Designing a nanobody against a Micrococcales nuclear transport factor 2 family protein

The chemical problem at this site is to fit two different surfaces at once. One is an exposed β-strand edge, whose backbone needs hydrogen-bond partners in the correct geometry. The other is a neighboring helix rich in glycine and alanine, which offers little side chain to grip. The target is a nuclear transport factor 2 family protein from Micrococcales, and the binder is a nanobody (VHH). All structures and outcomes here are model predictions, untested by experiment.

Target sequence: MTTTRTPEEVFAHHGQTLGGEDLEGIISDYADDAILIVQGKVYRGKDGARQVFIQLLSDVPQAQWELETVFADDVLYLGWKATGGGRKVENGVDTFIFADGMIRVQTVVYTVQPA

Starting nanobody: EVQLVESGGGLVQPGGSLRLSCAASGRSLSSFTMAWFRQAPGQEREFVAGIRWSDGSTLYADSVRGRFTNSRDNSKNTLYLQMNSLRAEDTAVYYCAATNFYSRSFNTFAAFLRYWGQGTLVTVSS

A model of the two together, with the target as the first chain:
């Protein structure tokens, strides 16, 4: 039995911590050398992830999420919608690359609209 | 923080009906997807029915489709499960659960259930 989380296990934890707005829990899934590219801007490591999720949780606080996932080996394509705080996202798209039980690369695009 | 409390369980004869309630406190359910699970002695916990609070979209396990109906009352912050045509195999502790995630894939949705009630016992016996 391996002790390394699978991509699916990492993503399940990511969803649990995001849904609970647990910023430290969210960040714990990111590798120290992670790369996040959000709206074309680069964020690095756990500090970069912190900046990204502070912004996302501010954009759609206490959100209800709708997800569509496609896993292929260590890659996840995620389509998502969110509604919270009188705002919505209908066009969220992420790609994740996992390594060693952590999120190593993530790209994100989304547009915030009035709900 | 959400707390969920189930009620309405009891002893009922085969073919009978029962309505379970799940009252939520702490937060409005408007951003939540709710589900019923059940667990018979010695069995794994089993999905029964789910409902997305915002639009009433429902899912049912095949074993209960056509017999059980989810519904909600926004003003009381309460989820209901109407159980009709009950059978001995419906005997179980029924749990209410909640998440702020939705997916048409049950496995994705179930992985994100965050809040659970303590359960209410339903016994179907002659």
């Amino acid at each position: 039995m391996t002790t390394t989380r699978t991509p699916e296990e990492v993503f399940a934890h990511h969803g649990q911590t995001l849904g609970g707005e647990d910023l430290e829990g969210i960040i714990s899934d990111y590798a120290d050398d992670a790369i996040l590219i959000v709206q074309g801007k680069v964020y690095r490591g756990k500090d970069g992830a912190r900046q990204v999720f502070i912004q996302l949780l501010s954009d759609v606080p206490q959100a209800q999420w709708e997800l569509e996932t496609v896993f292929a080996d260590d890659v996840l394509y995620l389509g998502w919608k969110a509604t919270g705080g009188g705002r919505k996202v209908e066009n969220g798209v992420d790609t994740f690359i996992f390594a060693d039980g952590m999120i190593r690369v993530q790209t994100v695009v989304y547009t915030v609209q009035p709900a | 923080e959400v707390q969920l409390v189930e009620s309405g369980g009891g002893l009922v004869q085969p073919g009978g009906s029962l309505r379970l309630s799940c009252a939520a406190s702490g937060r409005s359910l408007s951003s939540f997807t709710m589900a019923w699970f059940r667990q018979a002695p010695g069995q794994e916990r089993e999905f029964v029915a789910g409902i997305r609070w915002s639009d009433g979209s429902t899912l049912y396990a095949d074993s209960v489709r056509g017999r059980f109906t989810n519904s909600r009352d926004n003003s009381k912050n309460t989820l209901y499960l109407q159980m009709n045509s009950l059978r001995a195999e419906d005997t179980a502790v029924y749990y209410c659960a909640a998440t702020n995630f939705y997916s048409r894939s049950f496995n994705t949705f179930a992985a994100f259930l965050r809040y659970w009630g303590q359960g209410t016992l339903v016994t179907v016996s002659s």

Numbering runs sequentially along each chain, with no antibody scheme applied. CDR3 makes most of the starting interface. Binder Asn100 and Tyr102 pair with the target strand backbone at Trp65 and Leu67, while binder Phe101 and Phe112 lie between strand and helix. The backbones of binder Ala111 and Leu113 hydrogen-bond to target Gln16, and Arg52 in CDR2 forms a salt bridge with target Glu66.

All substitutions are in the binder. Each variant is built on and compared with the parent sequence, meaning the best design so far.

Variant 1. The binder is changed by Phe32Leu, Phe101Pro and Tyr102Asp, and predicted binding is impaired. The model cannot place it reliably. In the parent, Phe32 only grazes target Gln64, but Phe101 rests against target Gly15, Gly19, Trp65 and Leu67, and Tyr102 lies along target Glu66. Proline removes a ring and constrains the backbone, while aspartate puts an acid beside an acid. Either could explain the loss.

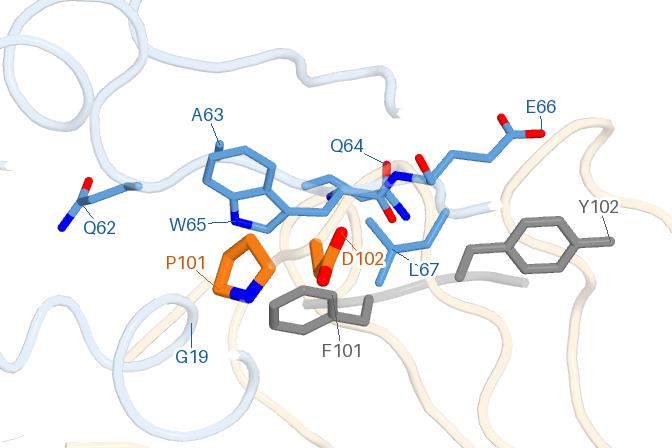
Phe101Pro and Tyr102Asp laid onto the parent pose near target Trp65, Glu66 and Leu67, with old side chains gray, new ones orange and target residues blue. Throughout, dashed lines are the polar contacts of just the one model drawn; the text follows the consensus of the predictions, so the two can differ.

Variant 2. Calculations indicate that Phe32Thr, Ser103Tyr and Arg114Asn together disfavor complex formation. No dependable pose emerges. Ser103 hydrogen-bonds to the backbone of target Leu67, where tyrosine may be too bulky. Arg114 reaches the backbone of target Gln16 and touches target Gly20, a long stretch for asparagine. The parent stays.

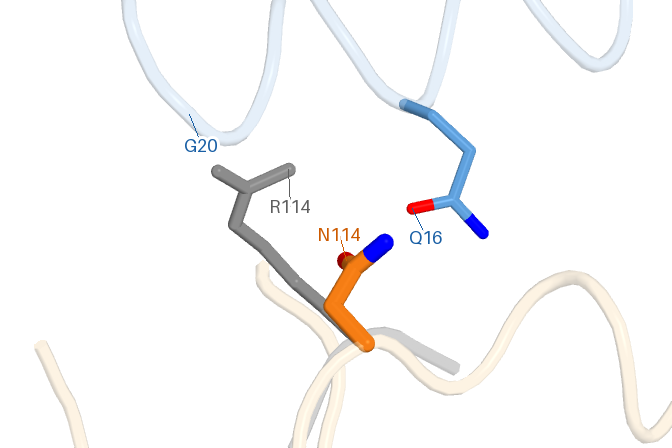
Arg114Asn laid onto the parent pose, with target Gln16 and Gly20.

Variant 3. The combination of Ser31Tyr, Ser54Arg and Phe112Asp seems to hurt predicted binding, and the pose becomes uncertain. Both serines merely brush target Gln64, whereas Phe112 covers target Phe11, Ala12, Gly15 and Leu67. Burying a carboxylate on that nonpolar patch is the likeliest cost, though the larger residues at 31 and 54 could contribute.

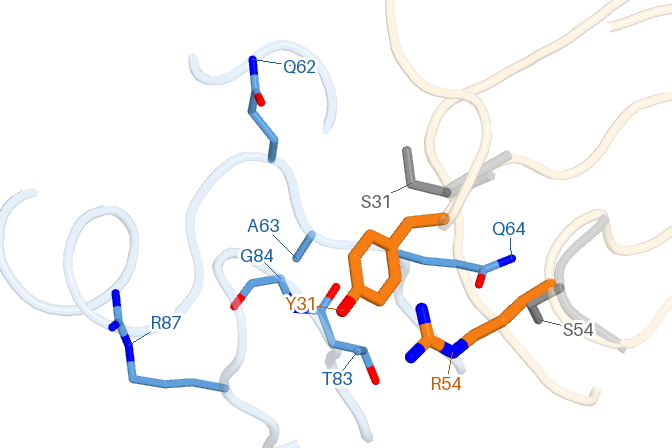
Ser31Tyr and Ser54Arg laid onto the parent pose, near target Gln62, Ala63 and Gln64.

Variant 4. The predicted outcome of Phe112Leu is a large gain in binding. Leucine keeps the contacts with target Ala12 and Gly15 but gives up those with target Phe11 and Leu67. Meanwhile, binder Ser103 closes against target Leu67, and binder Arg114 against target Gly19. My reading is that a smaller hydrophobic side chain lets the whole loop seat better. This becomes the parent sequence.

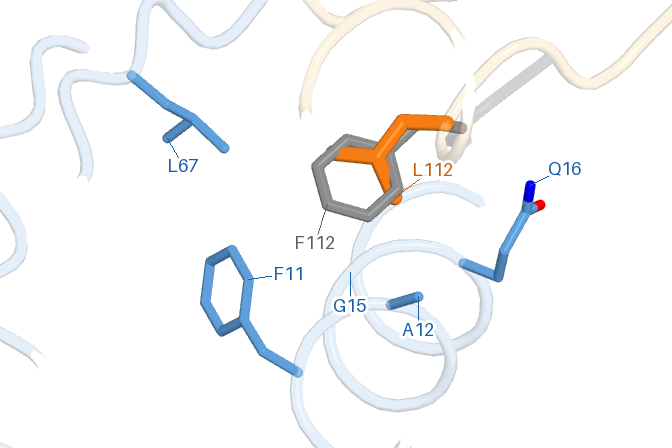
Phe112Leu with target Phe11, Ala12, Gly15, Gln16 and Leu67.

Variant 5. With Thr33Ala, Ser103Gly and Leu112Ala in place, the binder is expected to bind much worse. Its position is unresolved. Thr33 has no steady target contact, but glycine removes the hydroxyl that serves target Leu67, and alanine probably leaves a gap over target Ala12 and Gly15. Shrinking position 112 may help only up to a point.

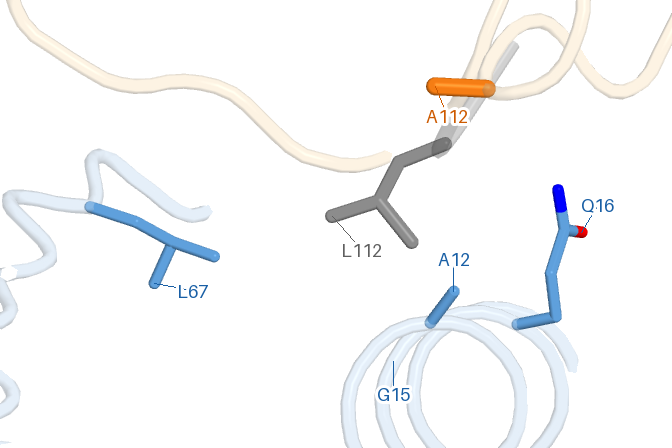
Leu112Ala laid onto the parent pose, with target Ala12, Gly15, Gln16 and Leu67.

Variant 6. Tyr102Trp, Ser103Glu, Leu113Ile and Arg114Lys give a large predicted affinity loss, with no trustworthy pose. Glutamate is a poor replacement for the serine bonded to target Leu67, since it cannot donate a hydrogen bond to a backbone carbonyl. The other substitutions look conservative, but all alter residues that bond to the target strand or helix, so the blame cannot be assigned.

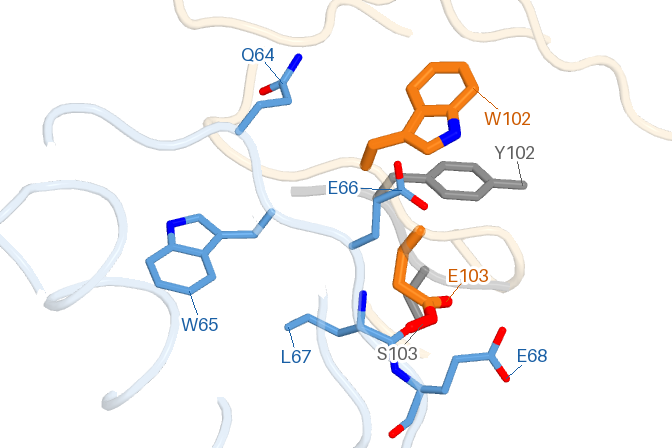
Tyr102Trp and Ser103Glu beside the target strand from Gln64 to Glu68.

Variant 7. The binder is changed by Ser31Leu, Arg52Asn, Phe101His and Leu112Gln, and predicted binding is severely impaired. The model finds no convincing arrangement. Asparagine cannot keep the salt bridge to target Glu66, while histidine and glutamine bring polar groups into the hydrophobic contacts around target Gly15. Any of these could matter.

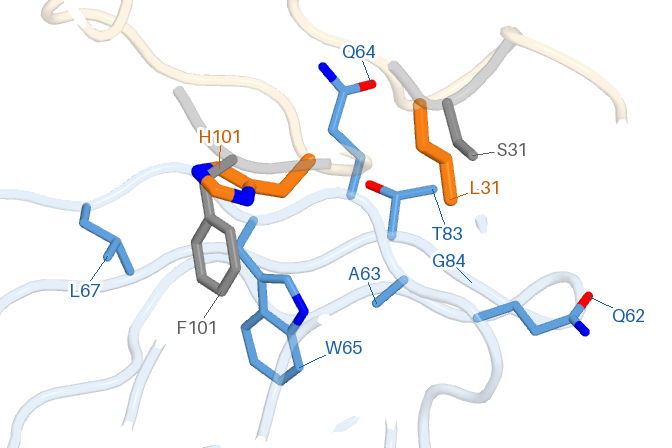
Phe101His and Ser31Leu laid onto the parent pose, near target Gln64, Trp65 and Leu67.

Variant 8. Calculations indicate that Phe101Asp with Leu113Ile strongly disfavors the complex, whose geometry becomes unclear. Leu113 bonds to target Gln16 through its backbone, which isoleucine could in principle also do. The stronger suspect is aspartate, which would have to shed water to occupy the ring's place beside target Trp65 and Leu67.

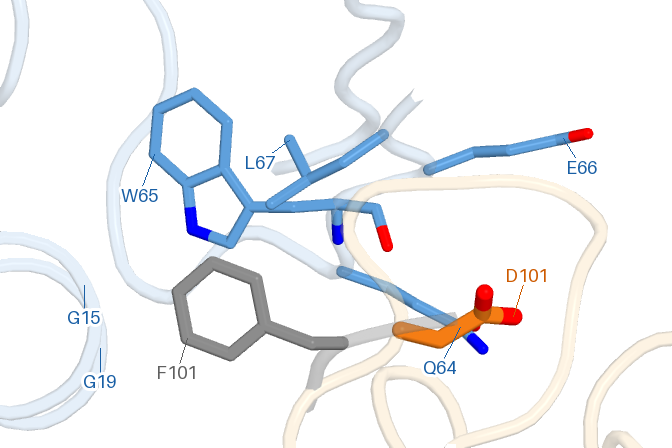
Phe101Asp laid onto the parent pose, with target Gly15, Gly19, Trp65 and Leu67.

Variant 9. Ser31Gly, Thr108Arg and Arg114Ala together seem to hurt predicted binding badly. No pose is well supported. In this parent, Thr108 hydrogen-bonds to target Thr69, and a long, charged arginine may not fit there. Alanine at 114 also deletes the side chain that reaches target Gln16 and Gly19.

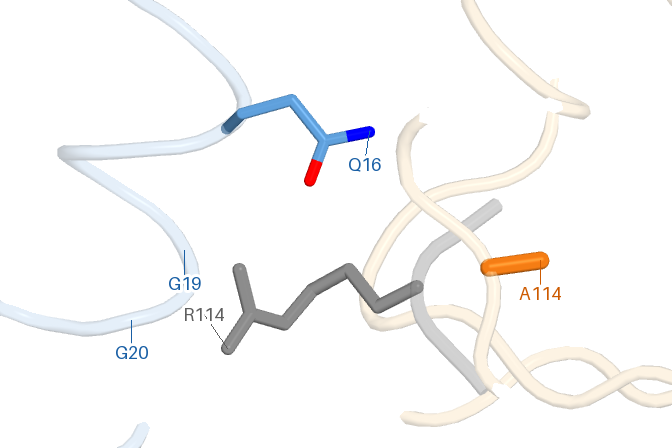
Arg114Ala laid onto the parent pose, with target Gln16, Gly19 and Gly20.

Variant 10. The predicted outcome of Ser103Asp and Thr108Glu is a large loss of binding, again without a reliable pose. The hydroxyls that bond to target Leu67 and Thr69 both become carboxylates. Lost hydrogen-bond donors and repulsion from a strand already carrying target Glu66 and Glu68 are plausible causes.

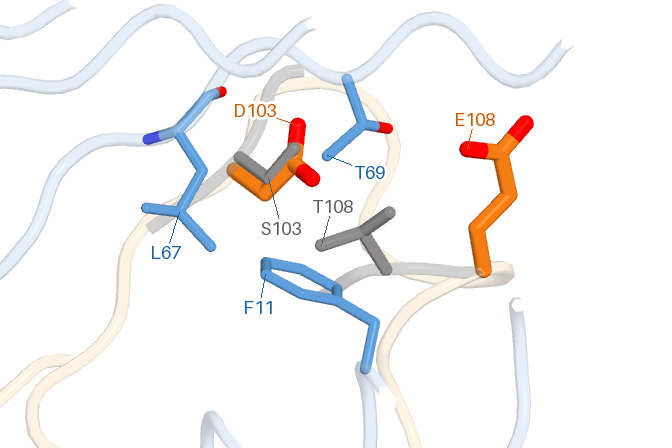
Thr108Glu and Ser103Asp with target Phe11, Leu67 and Thr69.

Variant 11. With Ser31Thr, Ser103Thr and Leu113Met in place, the binder is expected to bind better. Thr103 preserves serine's hydrogen bond and packing at target Leu67 while adding a methyl group. Met113 keeps the backbone bond to target Gln16, and Thr31 skims target Gln62 and Gln64. New hydrogen bonds link binder Ser54 to target Gln64, binder Ser105 to target Thr69, and binder Arg114 to the target Gly19 backbone. That suggests a subtle reseating, attributable to no single substitution, and all three carry forward.

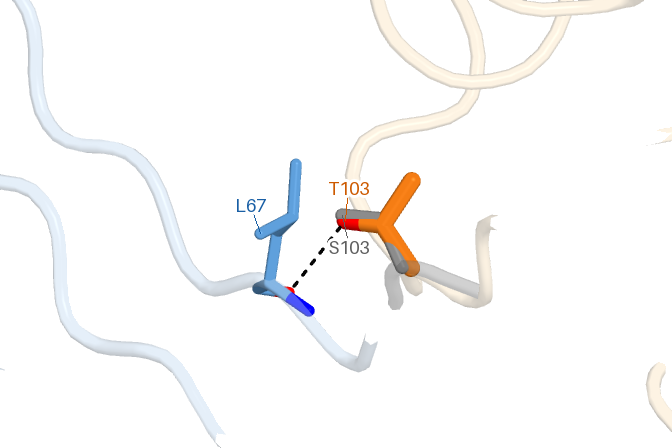
Ser103Thr beside target Leu67.

Variant 12. Phe32Asn and Leu112Ile give a large predicted affinity loss, and the model no longer settles on a pose. Isoleucine matches leucine in size but branches nearer the backbone, which may spoil the fit over target Ala12 and Gly15. However, Phe32 could be supporting the binder's own loops despite hardly reaching target Gln64, so isoleucine is only a suspect.

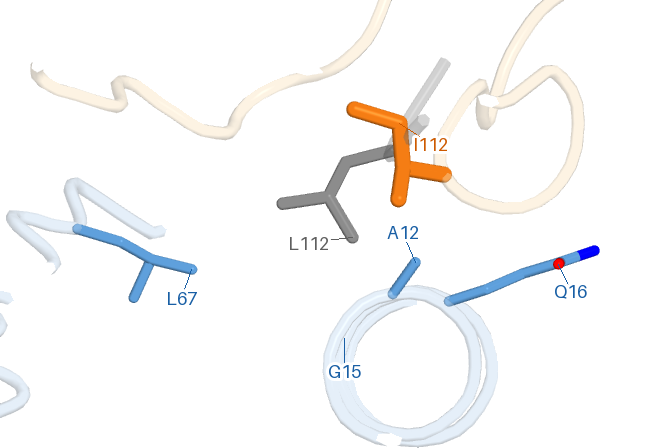
Leu112Ile with target Ala12, Gly15, Gln16 and Leu67.

Variant 13. The binder is changed by Tyr102Lys alone, and predicted binding is severely impaired. Its placement becomes uncertain. Lysine might look like a good partner for target Glu66, and it has the backbone groups needed to pair with target Trp65 and Leu67. The result suggests that the ring matters too, perhaps by covering the glutamate's carbon chain and steadying the paired strand.

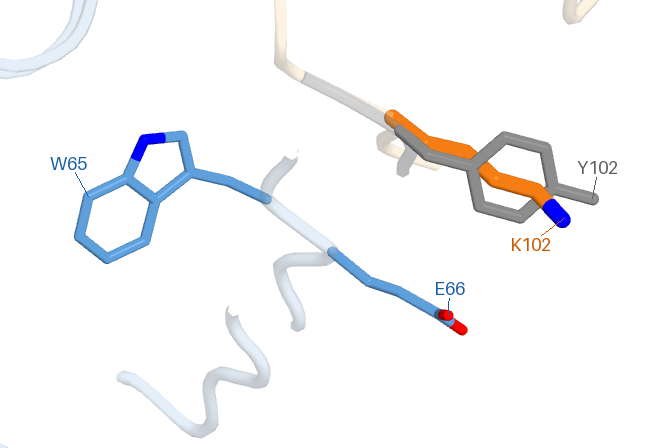
Tyr102Lys with target Trp65 and Glu66.

Variant 14. Calculations indicate that Met34Val, Tyr102Phe, Ser105Asp and Asn107Ser together favor complex formation. Phe102 retains the strand pairing and the contact with target Glu66, so tyrosine's hydroxyl appears dispensable. Asp105 hydrogen-bonds to target Thr69 as serine does, showing that an acid can be accommodated here. Positions 34 and 107 have no steady target contact before or after. The contacts do not explain the gain, but this is the new parent sequence.

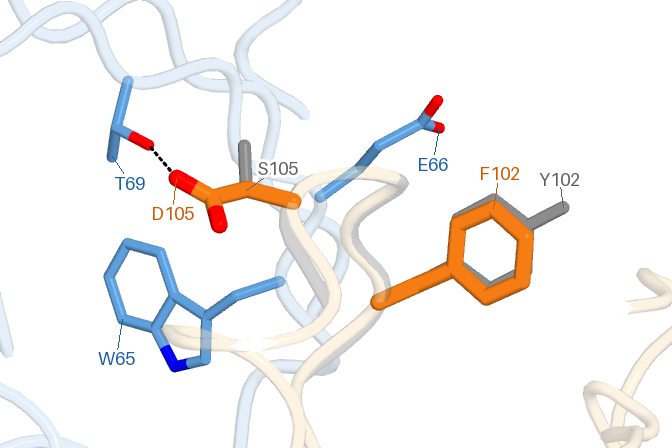
Tyr102Phe and Ser105Asp with target Trp65, Glu66 and Thr69.

Variant 15. The set Ser30Leu, Leu112Asp and Arg114Asn seems to hurt predicted binding greatly, leaving no credible pose. Ser30 is peripheral, just reaching target Gln64. The more probable trouble is a charge over target Ala12 and Gly15, along with shortening the arginine that bonds to the target Gly19 backbone. Both repeat substitutions from earlier losing variants.

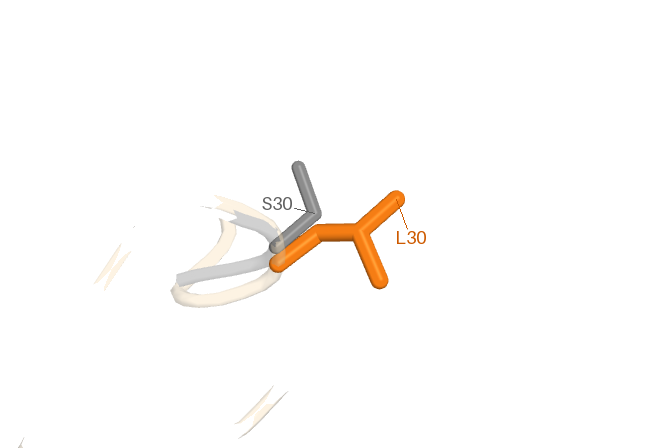
Ser30Leu laid onto the parent pose, with no target residue close enough to be drawn.

Variant 16. The predicted outcome of Thr33Ser and Thr108Ile is a gain in binding. Position 33 stays out of steady contact. In this parent, Thr108 leans against target Phe11, and isoleucine extends that contact to target Phe71. Swapping a hydroxyl for hydrocarbon beside these rings is a reasonable explanation, although Ser33 may help indirectly. Both join the parent sequence.

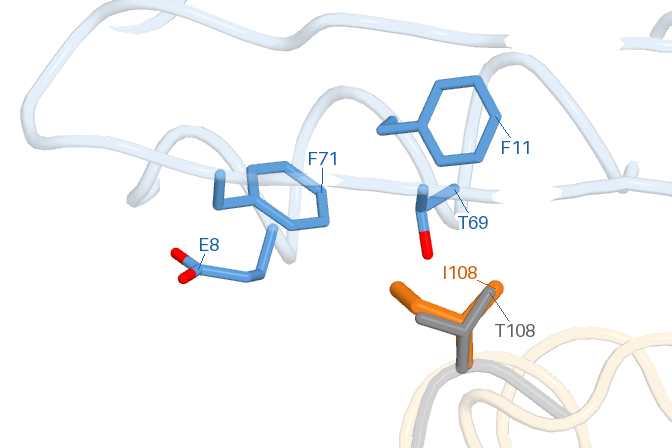
Thr108Ile with target Glu8, Phe11, Thr69 and Phe71.

Variant 17. With Ser33Gly and Ile108Glu in place, the binder is expected to bind much worse. Gly33 makes no steady contact, and Glu108 leaves target Phe11 and Phe71 to touch and hydrogen-bond with target Thr69. Binder Asp105 loses its own bond to that threonine, binder Ser54 its bond to target Gln64, and binder Phe102 its contact with target Glu66, which binder Arg52 now rests against. The new hydrogen bond appears to be poor compensation, and glycine may also loosen the binder.

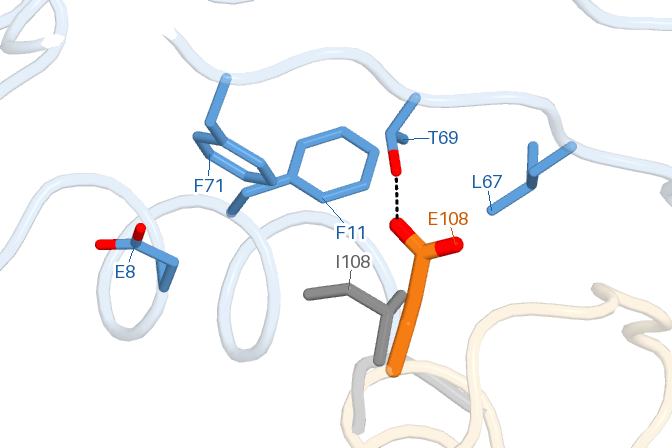
Ile108Glu with target Glu8, Phe11, Leu67, Thr69 and Phe71.

Variant 18. Phe101Lys gives a large predicted affinity loss and no dependable pose. As a lone substitution, it ties the loss to this position. A flexible, charged chain presumably cannot replace the flat ring lying against target Gly15, Gly19, Trp65 and Leu67, which fits the earlier losses involving proline, histidine and aspartate.

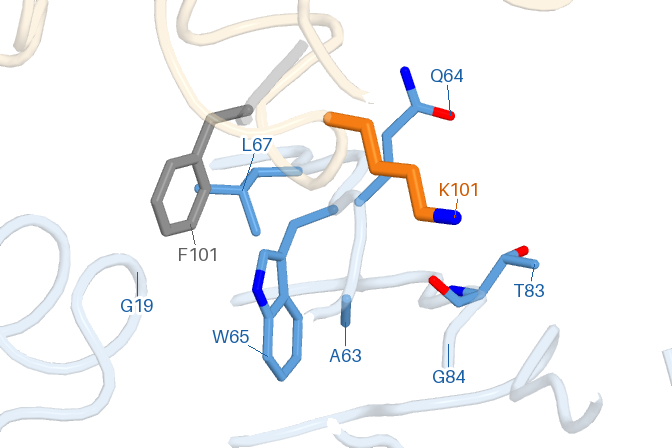
Phe101Lys laid onto the parent pose, near target Gly19, Trp65 and Leu67.

The best design overall is variant 16, which has a confidently modelled interface and is predicted to bind far better than the start. It carries Ser31Thr, Thr33Ser, Met34Val, Tyr102Phe, Ser103Thr, Ser105Asp, Asn107Ser, Thr108Ile, Phe112Leu and Leu113Met.

Final sequence: EVQLVESGGGLVQPGGSLRLSCAASGRSLSTFSVAWFRQAPGQEREFVAGIRWSDGSTLYADSVRGRFTNSRDNSKNTLYLQMNSLRAEDTAVYYCAATNFFTRDFSIFAALMRYWGQGTLVTVSS

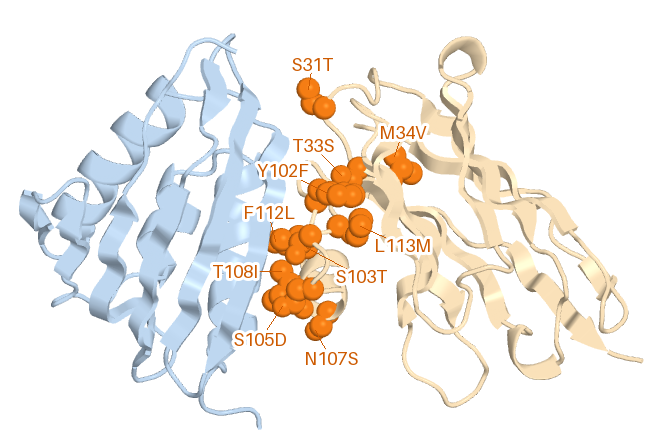
The whole final complex, with the target pale blue, the binder pale orange and side chains that differ from the start as orange spheres.

So what does this target want? The predictions favor a CDR3 that pairs with the target strand through binder positions 100 and 102 and covers the adjacent helix with well-fitted hydrophobic side chains. The firmest evidence, from single substitutions, supports phenylalanine at 101, an aromatic ring rather than lysine at 102, and leucine over phenylalanine at 112. Combined substitutions also point to a small hydroxyl side chain at 103 for target Leu67, and isoleucine at 108 for target Phe11 and Phe71.

Around that core, the favored design keeps polar links from binder Arg52 to target Glu66, binder Ser54 to target Gln64 and binder Asp105 to target Thr69. Target Gln16 is held by the backbones of binder residues 111 and 113, and by binder Arg114.

The predictions argue against charge at 101, 102, 103, 108 and 112. They also suggest caution in replacing Arg114 or Phe32, although neither is changed in isolation. Even a well-placed charge partner or a new hydrogen bond seems unlikely to repay the loss of close nonpolar contact on this surface.